Target, the Glyoxalase/Bleomycin resistance protein/Dihydroxybiphenyl dioxygenase from Microbotryomycetes: MVRRSNGVLTRSNVDSDFPQPQQASQLPKISHVLELILYASHLPRSVDFYRSTLRLGEPFLSSDRIAGFSLGNGTTLLLFQRGSTTKVLPMRAPHAPNPFKTPAIIPAHGLSDKDDQVRLKTHFALAVDKPEDVDAWERELGEKGVPLLGKVQWPGGGRSVYFSDPDEHVGELASHGIWPHY

Starting minibinder: GIRMVKENLGDRLQVTLENAKTGKPKMIIWFDPNITDERIKNFVKFVLPSYPDPELQEYRKRL

This is the structural model for those sequences.
Amino acid sequence: MVRRSNGVLTRSNVDSDFPQPQQASQLPKISHVLELILYASHLPRSVDFYRSTLRLGEPFLSSDRIAGFSLGNGTTLLLFQRGSTTKVLPMRAPHAPNPFKTPAIIPAHGLSDKDDQVRLKTHFALAVDKPEDVDAWERELGEKGVPLLGKVQWPGGGRSVYFSDPDEHVGELASHGIWPHY
Amino acid sequence: GIRMVKENLGDRLQVTLENAKTGKPKMIIWFDPNITDERIKNFVKFVLPSYPDPELQEYRKRL
């Protein structure tokens, strides 16, 4: 079963008479997926792939632990060196006050190098506009020797091409027309 | 229902999932021409859950 959701937040406008309170009972909307996170066995190799092969340009964030790429429209691709975030990390400057009883931290996530026997293969999709853009990317990826796993013409008119990234994560470039909302 | 039609185009293999009565294509998939039947089946199983079409979902159950 495939779960589908519309991540686009529709702005709510509330008209009220002065001095009416604002509509405080309405929950704030979740608007969109902010981050896609992928683990890389060799971070520099994956950075080169996304920067140069997928032409995402220079990462806005880069260290031995993490690299970040802006995908536009407020969405981020984060690449994590596998094993580098398996321990809690402090979130606070050493001298900053901590108003909480527990340390301000980043929770641990991802697999350690010692858990490396488990392959964590994931699937993700990045959007292009027109079905013809998928064809252009298929050609580029093929010329660059990227393993292509399949190409689909969807019933709604869209296209997808599936590829393997350096860690065998299954990437997809997909046009409009693959879902009712895209 | 849906039937699978394979056509070797030389530089790629075309797989069409089509309406068996009308021949109208529902989905077209292109692979490397050397792909195995097992990999075709696995790829089709992989992509079909992503599309909410009752005929394709019924076909998926038969794979």

All structures and binding changes described here are computer predictions, not laboratory measurements.

## Candidate 1: R12I

Q: How does the binder with R12I compare with the starting design?

A: It is predicted to bind far worse. The binder's loop residue R12 forms a salt bridge with the target's E138, while also lying near the like-charged K151. With isoleucine, the complex can no longer be modelled reliably. Losing a long, polar side chain beside these charges probably costs more than any relief from repulsion.

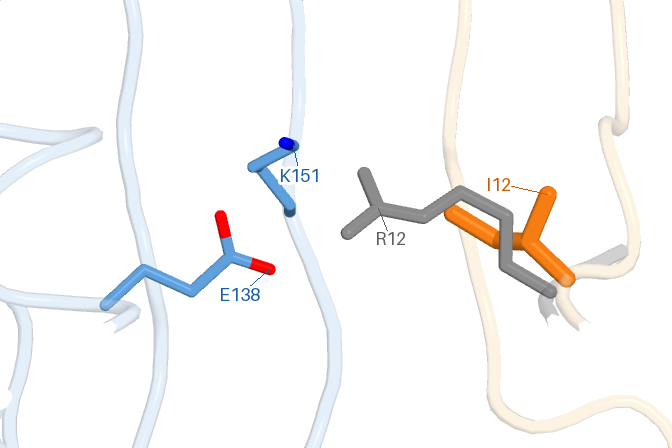
R12I near the target's E138 and K151, with the old side chain in gray, the new one in orange and target residues in blue. Here and below, any dashes link polar atoms that lie close in one sampled model; the text goes by what most predictions agree on, which may be fewer bonds.

## Candidate 2: F43L

Q: Does F43L impair binding to the target?

A: Yes, predicted binding is severely impaired. F43, in the binder's first helix, rests against the target's L149, G150, V152 and Y162, and the leucine variant finds no convincing binding position. Leucine is also hydrophobic, so this patch seems to need the size or flat face of the ring.

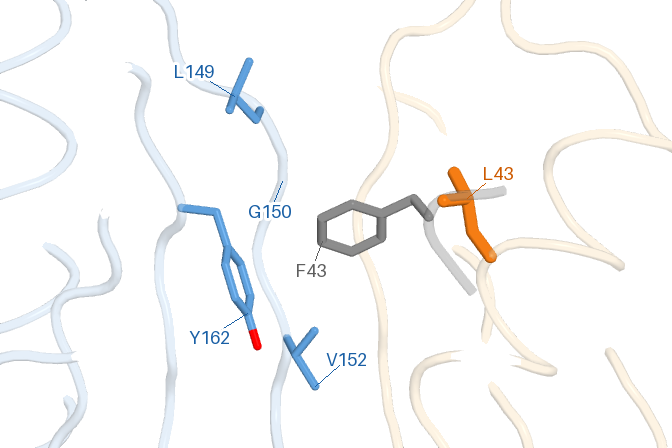
F43L with the target's L149, G150, V152 and Y162.

## Candidate 3: I29E

Q: In what direction, if any, would I29E move binding?

A: Sharply downward, according to the prediction. I29 lies in the binder's third strand and makes a hydrophobic contact with the target's V152. Glutamate leaves the binder's placement uncertain, plausibly because a charged group is costly to bury against valine.

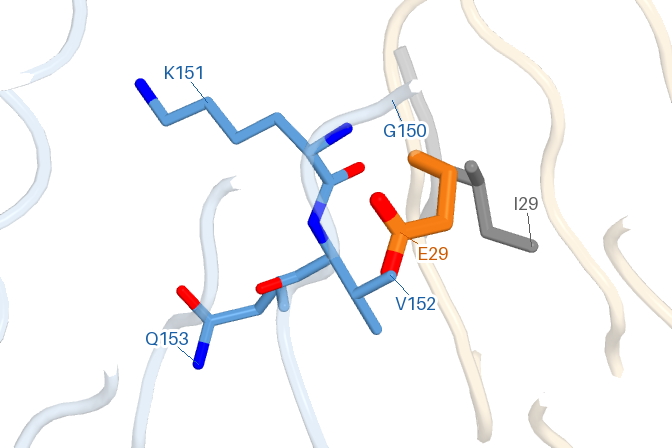
I29E, laid onto the earlier design's pose, with the target's G150, K151, V152 and Q153.

## Candidate 4: K24E

Q: Can K24E be regarded as beneficial for engaging the target?

A: Yes, the predicted benefit is large. Position 24 is in a binder loop, and neither lysine nor glutamate touches the target consistently, so direct contacts do not explain the gain. Reversing the charge might favor the binder's own fold or its longer-range electrostatics. K24E is kept, and this becomes the best design so far.

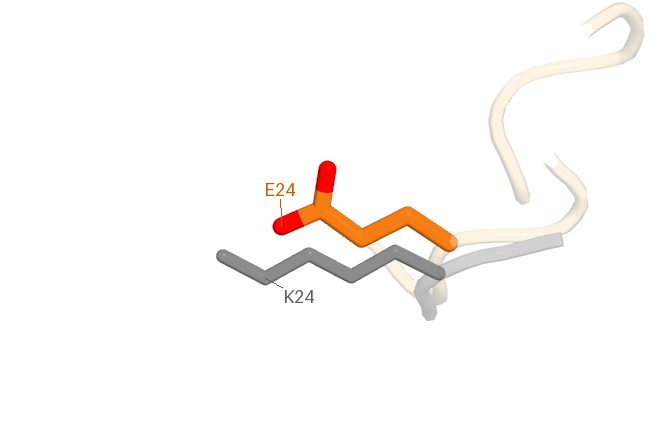
K24E, with no target residue close enough to be drawn.

## Candidate 5: M27H

Q: How does M27H fare against the best design so far?

A: It probably binds much less well. M27, in the binder's third strand, nestles against the target's V152, W154 and P155. With histidine, no dependable complex emerges. Flexible, nonpolar methionine can mold itself to such a surface, which a rigid, polar ring is probably unable to do.

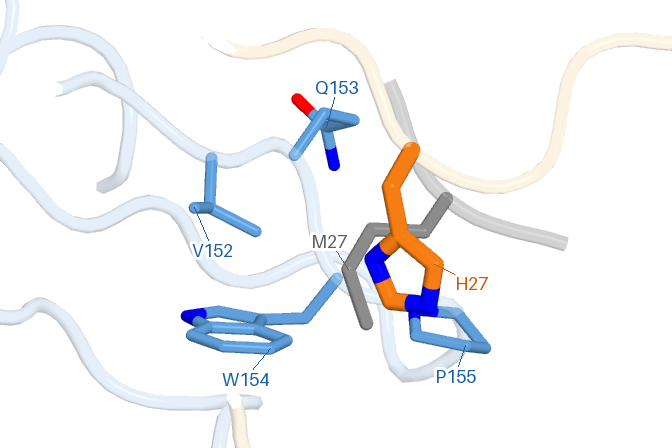
M27H with the target's V152, Q153, W154 and P155.

## Candidate 6: V47Y

Q: Does V47Y weaken binding to the target?

A: Yes, a large loss is predicted. V47, in the binder's first helix, fits against the target's W154 and Y162, whereas the tyrosine variant cannot be placed with confidence. Although aromatic rings often pair well, the space beside these target rings may be too tight for anything so bulky.

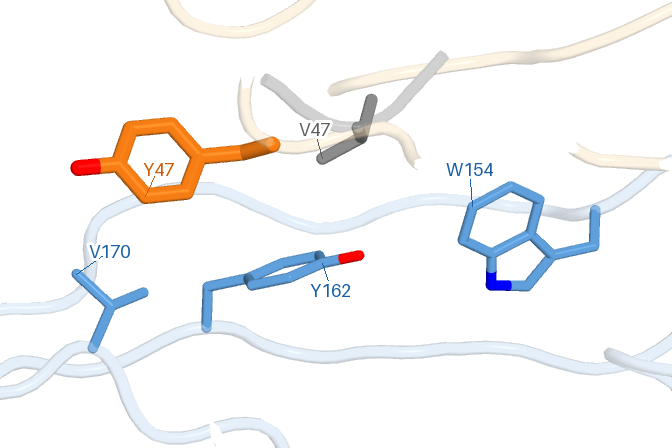
V47Y with the target's W154, Y162 and V170.

## Candidate 7: R12Y

Q: Which way, if at all, would R12Y shift binding?

A: Downward in the model, by a clear margin. Tyrosine in this binder loop lies against the target's E138 and hydrogen-bonds to it, replacing arginine's salt bridge and removing the like-charge pairing with K151. A neutral hydrogen bond seems to be only a partial substitute. Taken with R12I, this suggests that the position prefers a long, positively charged side chain.

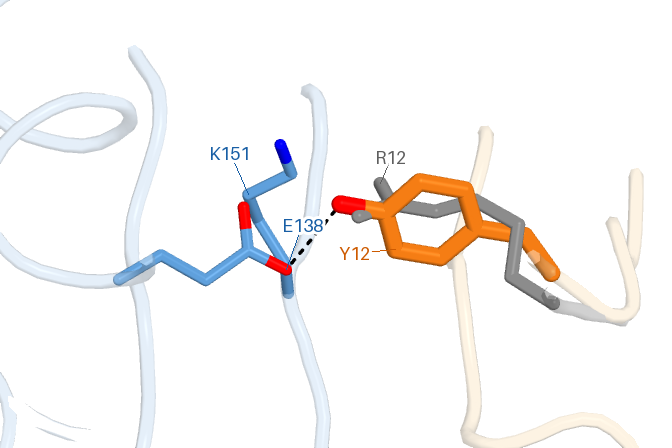
R12Y with the target's E138 and K151.

## Candidate 8: I29A

Q: Does I29A help the binder engage the target?

A: No, it is predicted to be highly detrimental. Alanine cuts back the strand side chain that meets the target's V152, and the modelled binding arrangement becomes unreliable. Since alanine adds no charge, this result and I29E together suggest that binder position 29 needs real hydrophobic bulk.

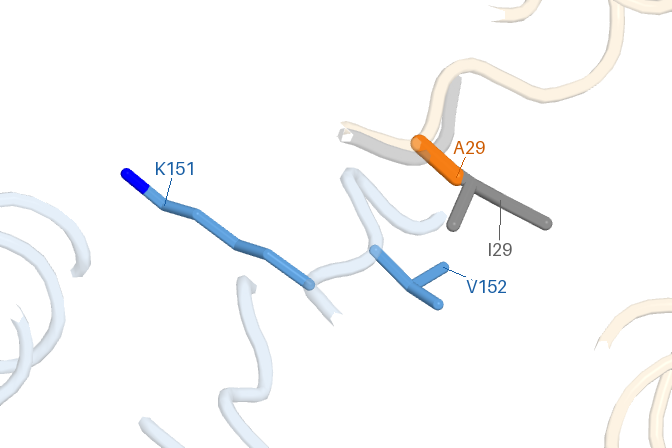
I29A with the target's K151 and V152.

## Candidate 9: L56N

Q: How does L56N measure up to the best design so far?

A: It is expected to fall far short. L56, in the binder's second helix, only grazes the target's P155, yet with asparagine there is no trustworthy model of the complex. So slight a contact hardly explains the loss. Leucine may help hold the binder together, a job that suits a polar residue with weak helix preference poorly.

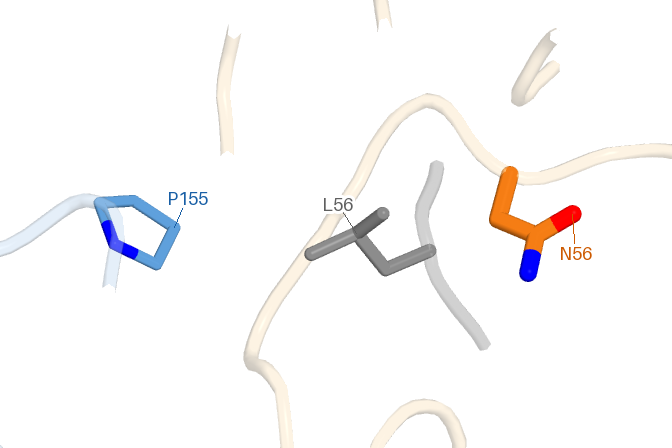
L56N, laid onto the earlier design's pose, with the target's P155.

## Candidate 10: P52V

Q: Does P52V harm binding to the target?

A: Yes, computed binding suffers greatly. The binder's loop residue P52 sits against the target's W179, and the valine variant has no well-defined place on the target. Proline rings stack well on tryptophan and also restrain the backbone. Valine keeps the nonpolar character but may sacrifice either advantage.

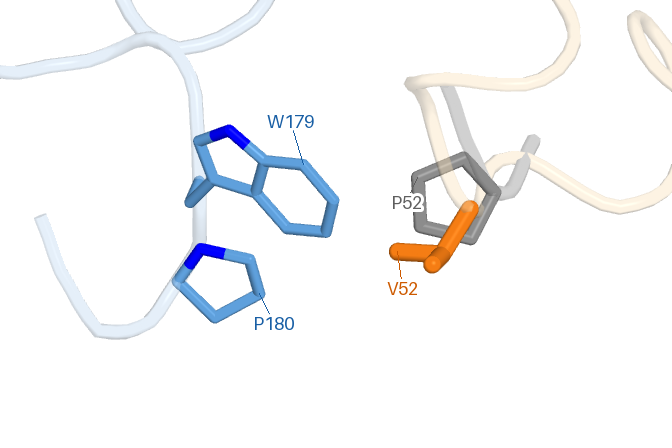
P52V with the target's W179 and P180.

## Candidate 11: P49E

Q: In what direction, if any, would P49E take binding?

A: Upward, with a clear predicted gain. Position 49, in the binder's first helix, has no lasting contact with the target as either residue, and elsewhere the binder's F31 loses its contact with the target's G150. The contacts thus offer no explanation, though glutamate may suit the helix better than proline does. P49E joins K24E in the best design so far.

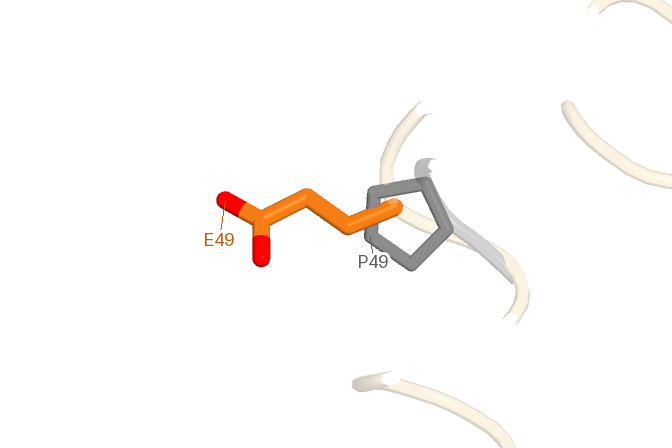
P49E, with no target residue near enough to be shown.

## Candidate 12: F46L

Q: Can F46L be considered an advantage for engaging the target?

A: No, the prediction makes it a major disadvantage. F46, in the binder's first helix, presses against the target's H123, Y162 and V170. Leucine maintains none of these contacts, probably because it lacks the reach and the broad face that phenylalanine presents to this partly aromatic patch.

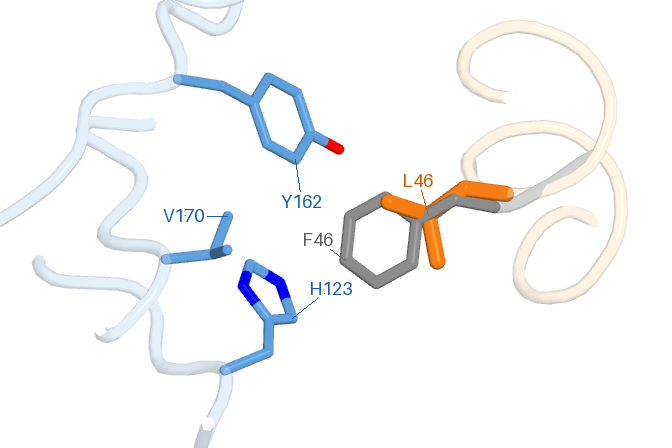
F46L with the target's H123, Y162 and V170.

## Candidate 13: F43L

Q: How does F43L compare with the best design so far, now that K24E and P49E are present?

A: It probably binds far more weakly. Phenylalanine in this binder helix still covers the target's L149, G150, V152 and Y162, and leucine again leaves the complex poorly determined. The gains made elsewhere apparently cannot compensate for the missing ring.

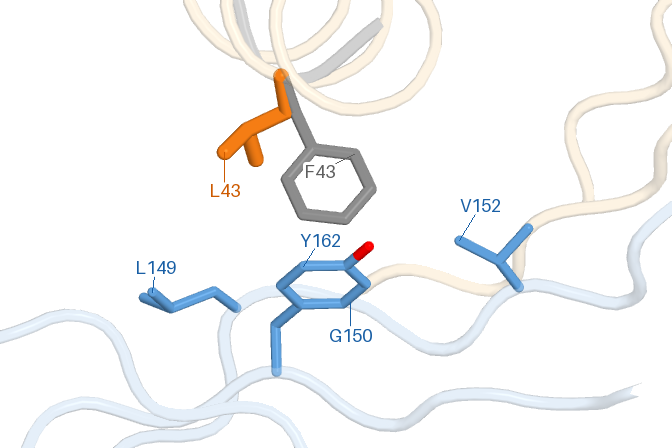
F43L, laid onto the earlier design's pose, with the target's L149, G150, V152 and Y162.

## Candidate 14: I28M

Q: Does I28M impair binding to the target?

A: No, predicted binding is left about the same. Position 28, in the binder's third strand, forms a backbone-to-backbone hydrogen bond with the target's Q153, and methionine preserves it. Because the bond uses only main-chain atoms, the side chain probably has some freedom. With no gain to show, the mutation is not kept.

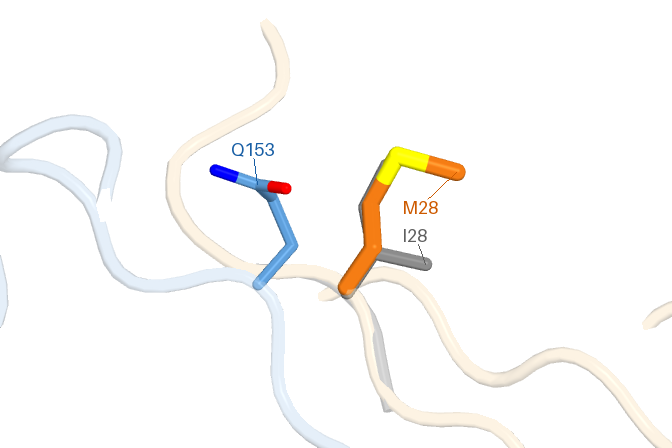
I28M with the target's Q153.

## Candidate 15: F46I

Q: Where, if anywhere, would F46I move binding?

A: Steeply downward in the prediction. With isoleucine replacing the binder ring that meets the target's H123, Y162 and V170, the model cannot settle on a bound arrangement. As with leucine, a smaller aliphatic side chain seems unable to fill this site, and isoleucine's branch near the backbone may also suit the helix less well.

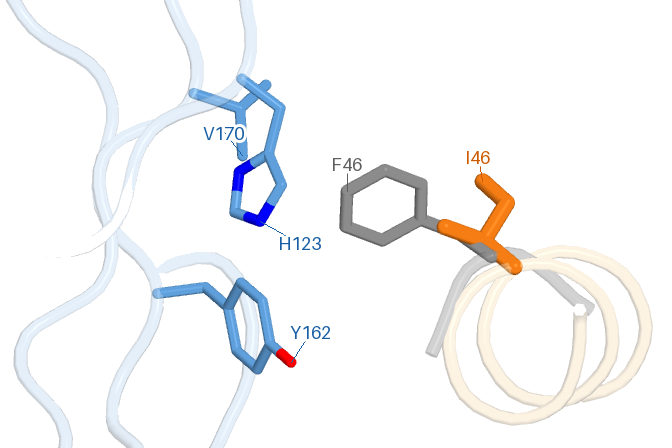
F46I with the target's H123, Y162 and V170.

## Candidate 16: F46T

Q: Is F46T beneficial for engaging the target?

A: No, it is computed to be very harmful. Threonine puts a small, polar group where the binder's phenylalanine meets the target's H123, Y162 and V170, and no credible complex results. Leucine, isoleucine and threonine differ in shape and polarity but all lack the large ring, making its loss the likeliest common cause.

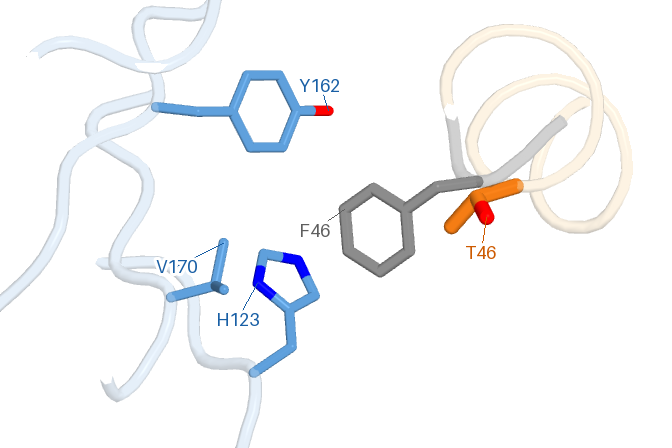
F46T with the target's H123, Y162 and V170.

## Candidate 17: I29L

Q: How does I29L stand against the best design so far?

A: It probably binds about equally well. Leucine in the binder's third strand retains the contact with the target's V152, and the binder's F31 regains its contact with the target's G150, without a clear benefit. Alongside glutamate and alanine, this suggests that hydrophobic bulk matters more here than exact branching. The mutation is not carried forward.

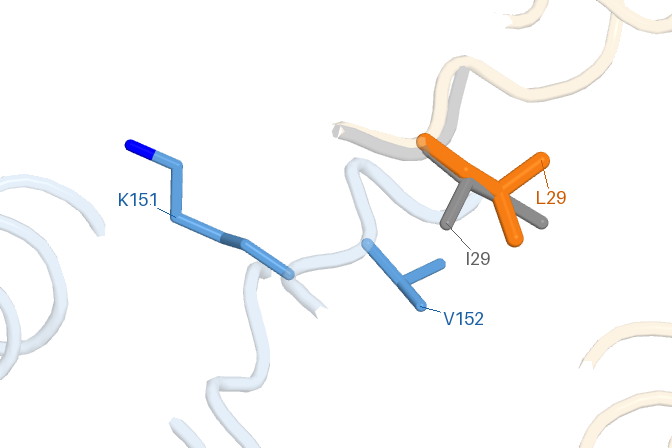
I29L with the target's K151 and V152.

## The best design overall

The best design is candidate 11, which carries K24E and P49E and is predicted to bind far better than the starting design, with a confidently modelled interface.

Its sequence: GIRMVKENLGDRLQVTLENAKTGEPKMIIWFDPNITDERIKNFVKFVLESYPDPELQEYRKRL

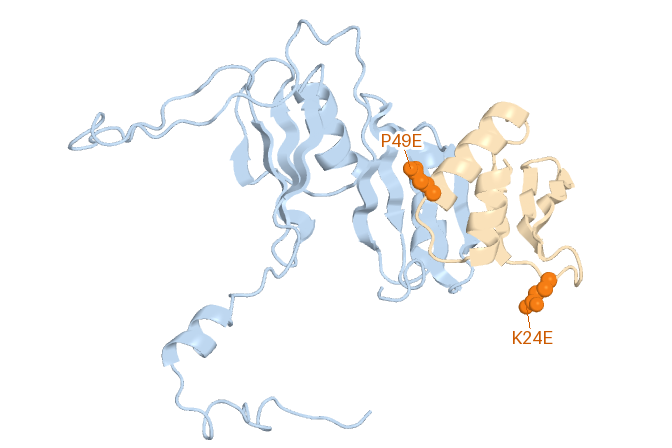
The whole final complex, with the target in pale blue, the binder in pale orange and the side chains that differ from the start as orange spheres.

## What this target wants from a binder

The predictions favor a binder strand that pairs with the target's strand, through backbone hydrogen bonds from binder I28 to target Q153 and from binder W30 to target K151. Position 28 accepts isoleucine or methionine. On the same binder strand, flexible, nonpolar M27 covers the target's V152, W154 and P155, while position 29 needs a sizeable hydrophobic residue, isoleucine or leucine, against V152.

In the binder's first helix, the predictions favor phenylalanine at 43 for the target's L149, G150, V152 and Y162, and at 46 for H123, Y162 and V170. Compact V47 suits the space by the target's W154 and Y162. Beyond the helix, the binder's P52 meets the target's W179, and L56 is worth keeping despite its marginal contact. The binder's W30 and Y51 also lie against the target, Y51 at W154 and P155, but neither is tested by mutation.

Arginine is the preferred residue of those tried at binder position 12, although its salt bridge to the target's E138 is absent from the final model, so the reason remains uncertain. Both predicted gains come from glutamates at binder positions 24 and 49, away from direct contact, which makes such positions worth exploring.

The changes to avoid, on these predictions, are shrinking the binder's F43, F46 or I29, crowding position 47, giving up R12 or P52, and putting polar or charged side chains at 27, 29 or 56.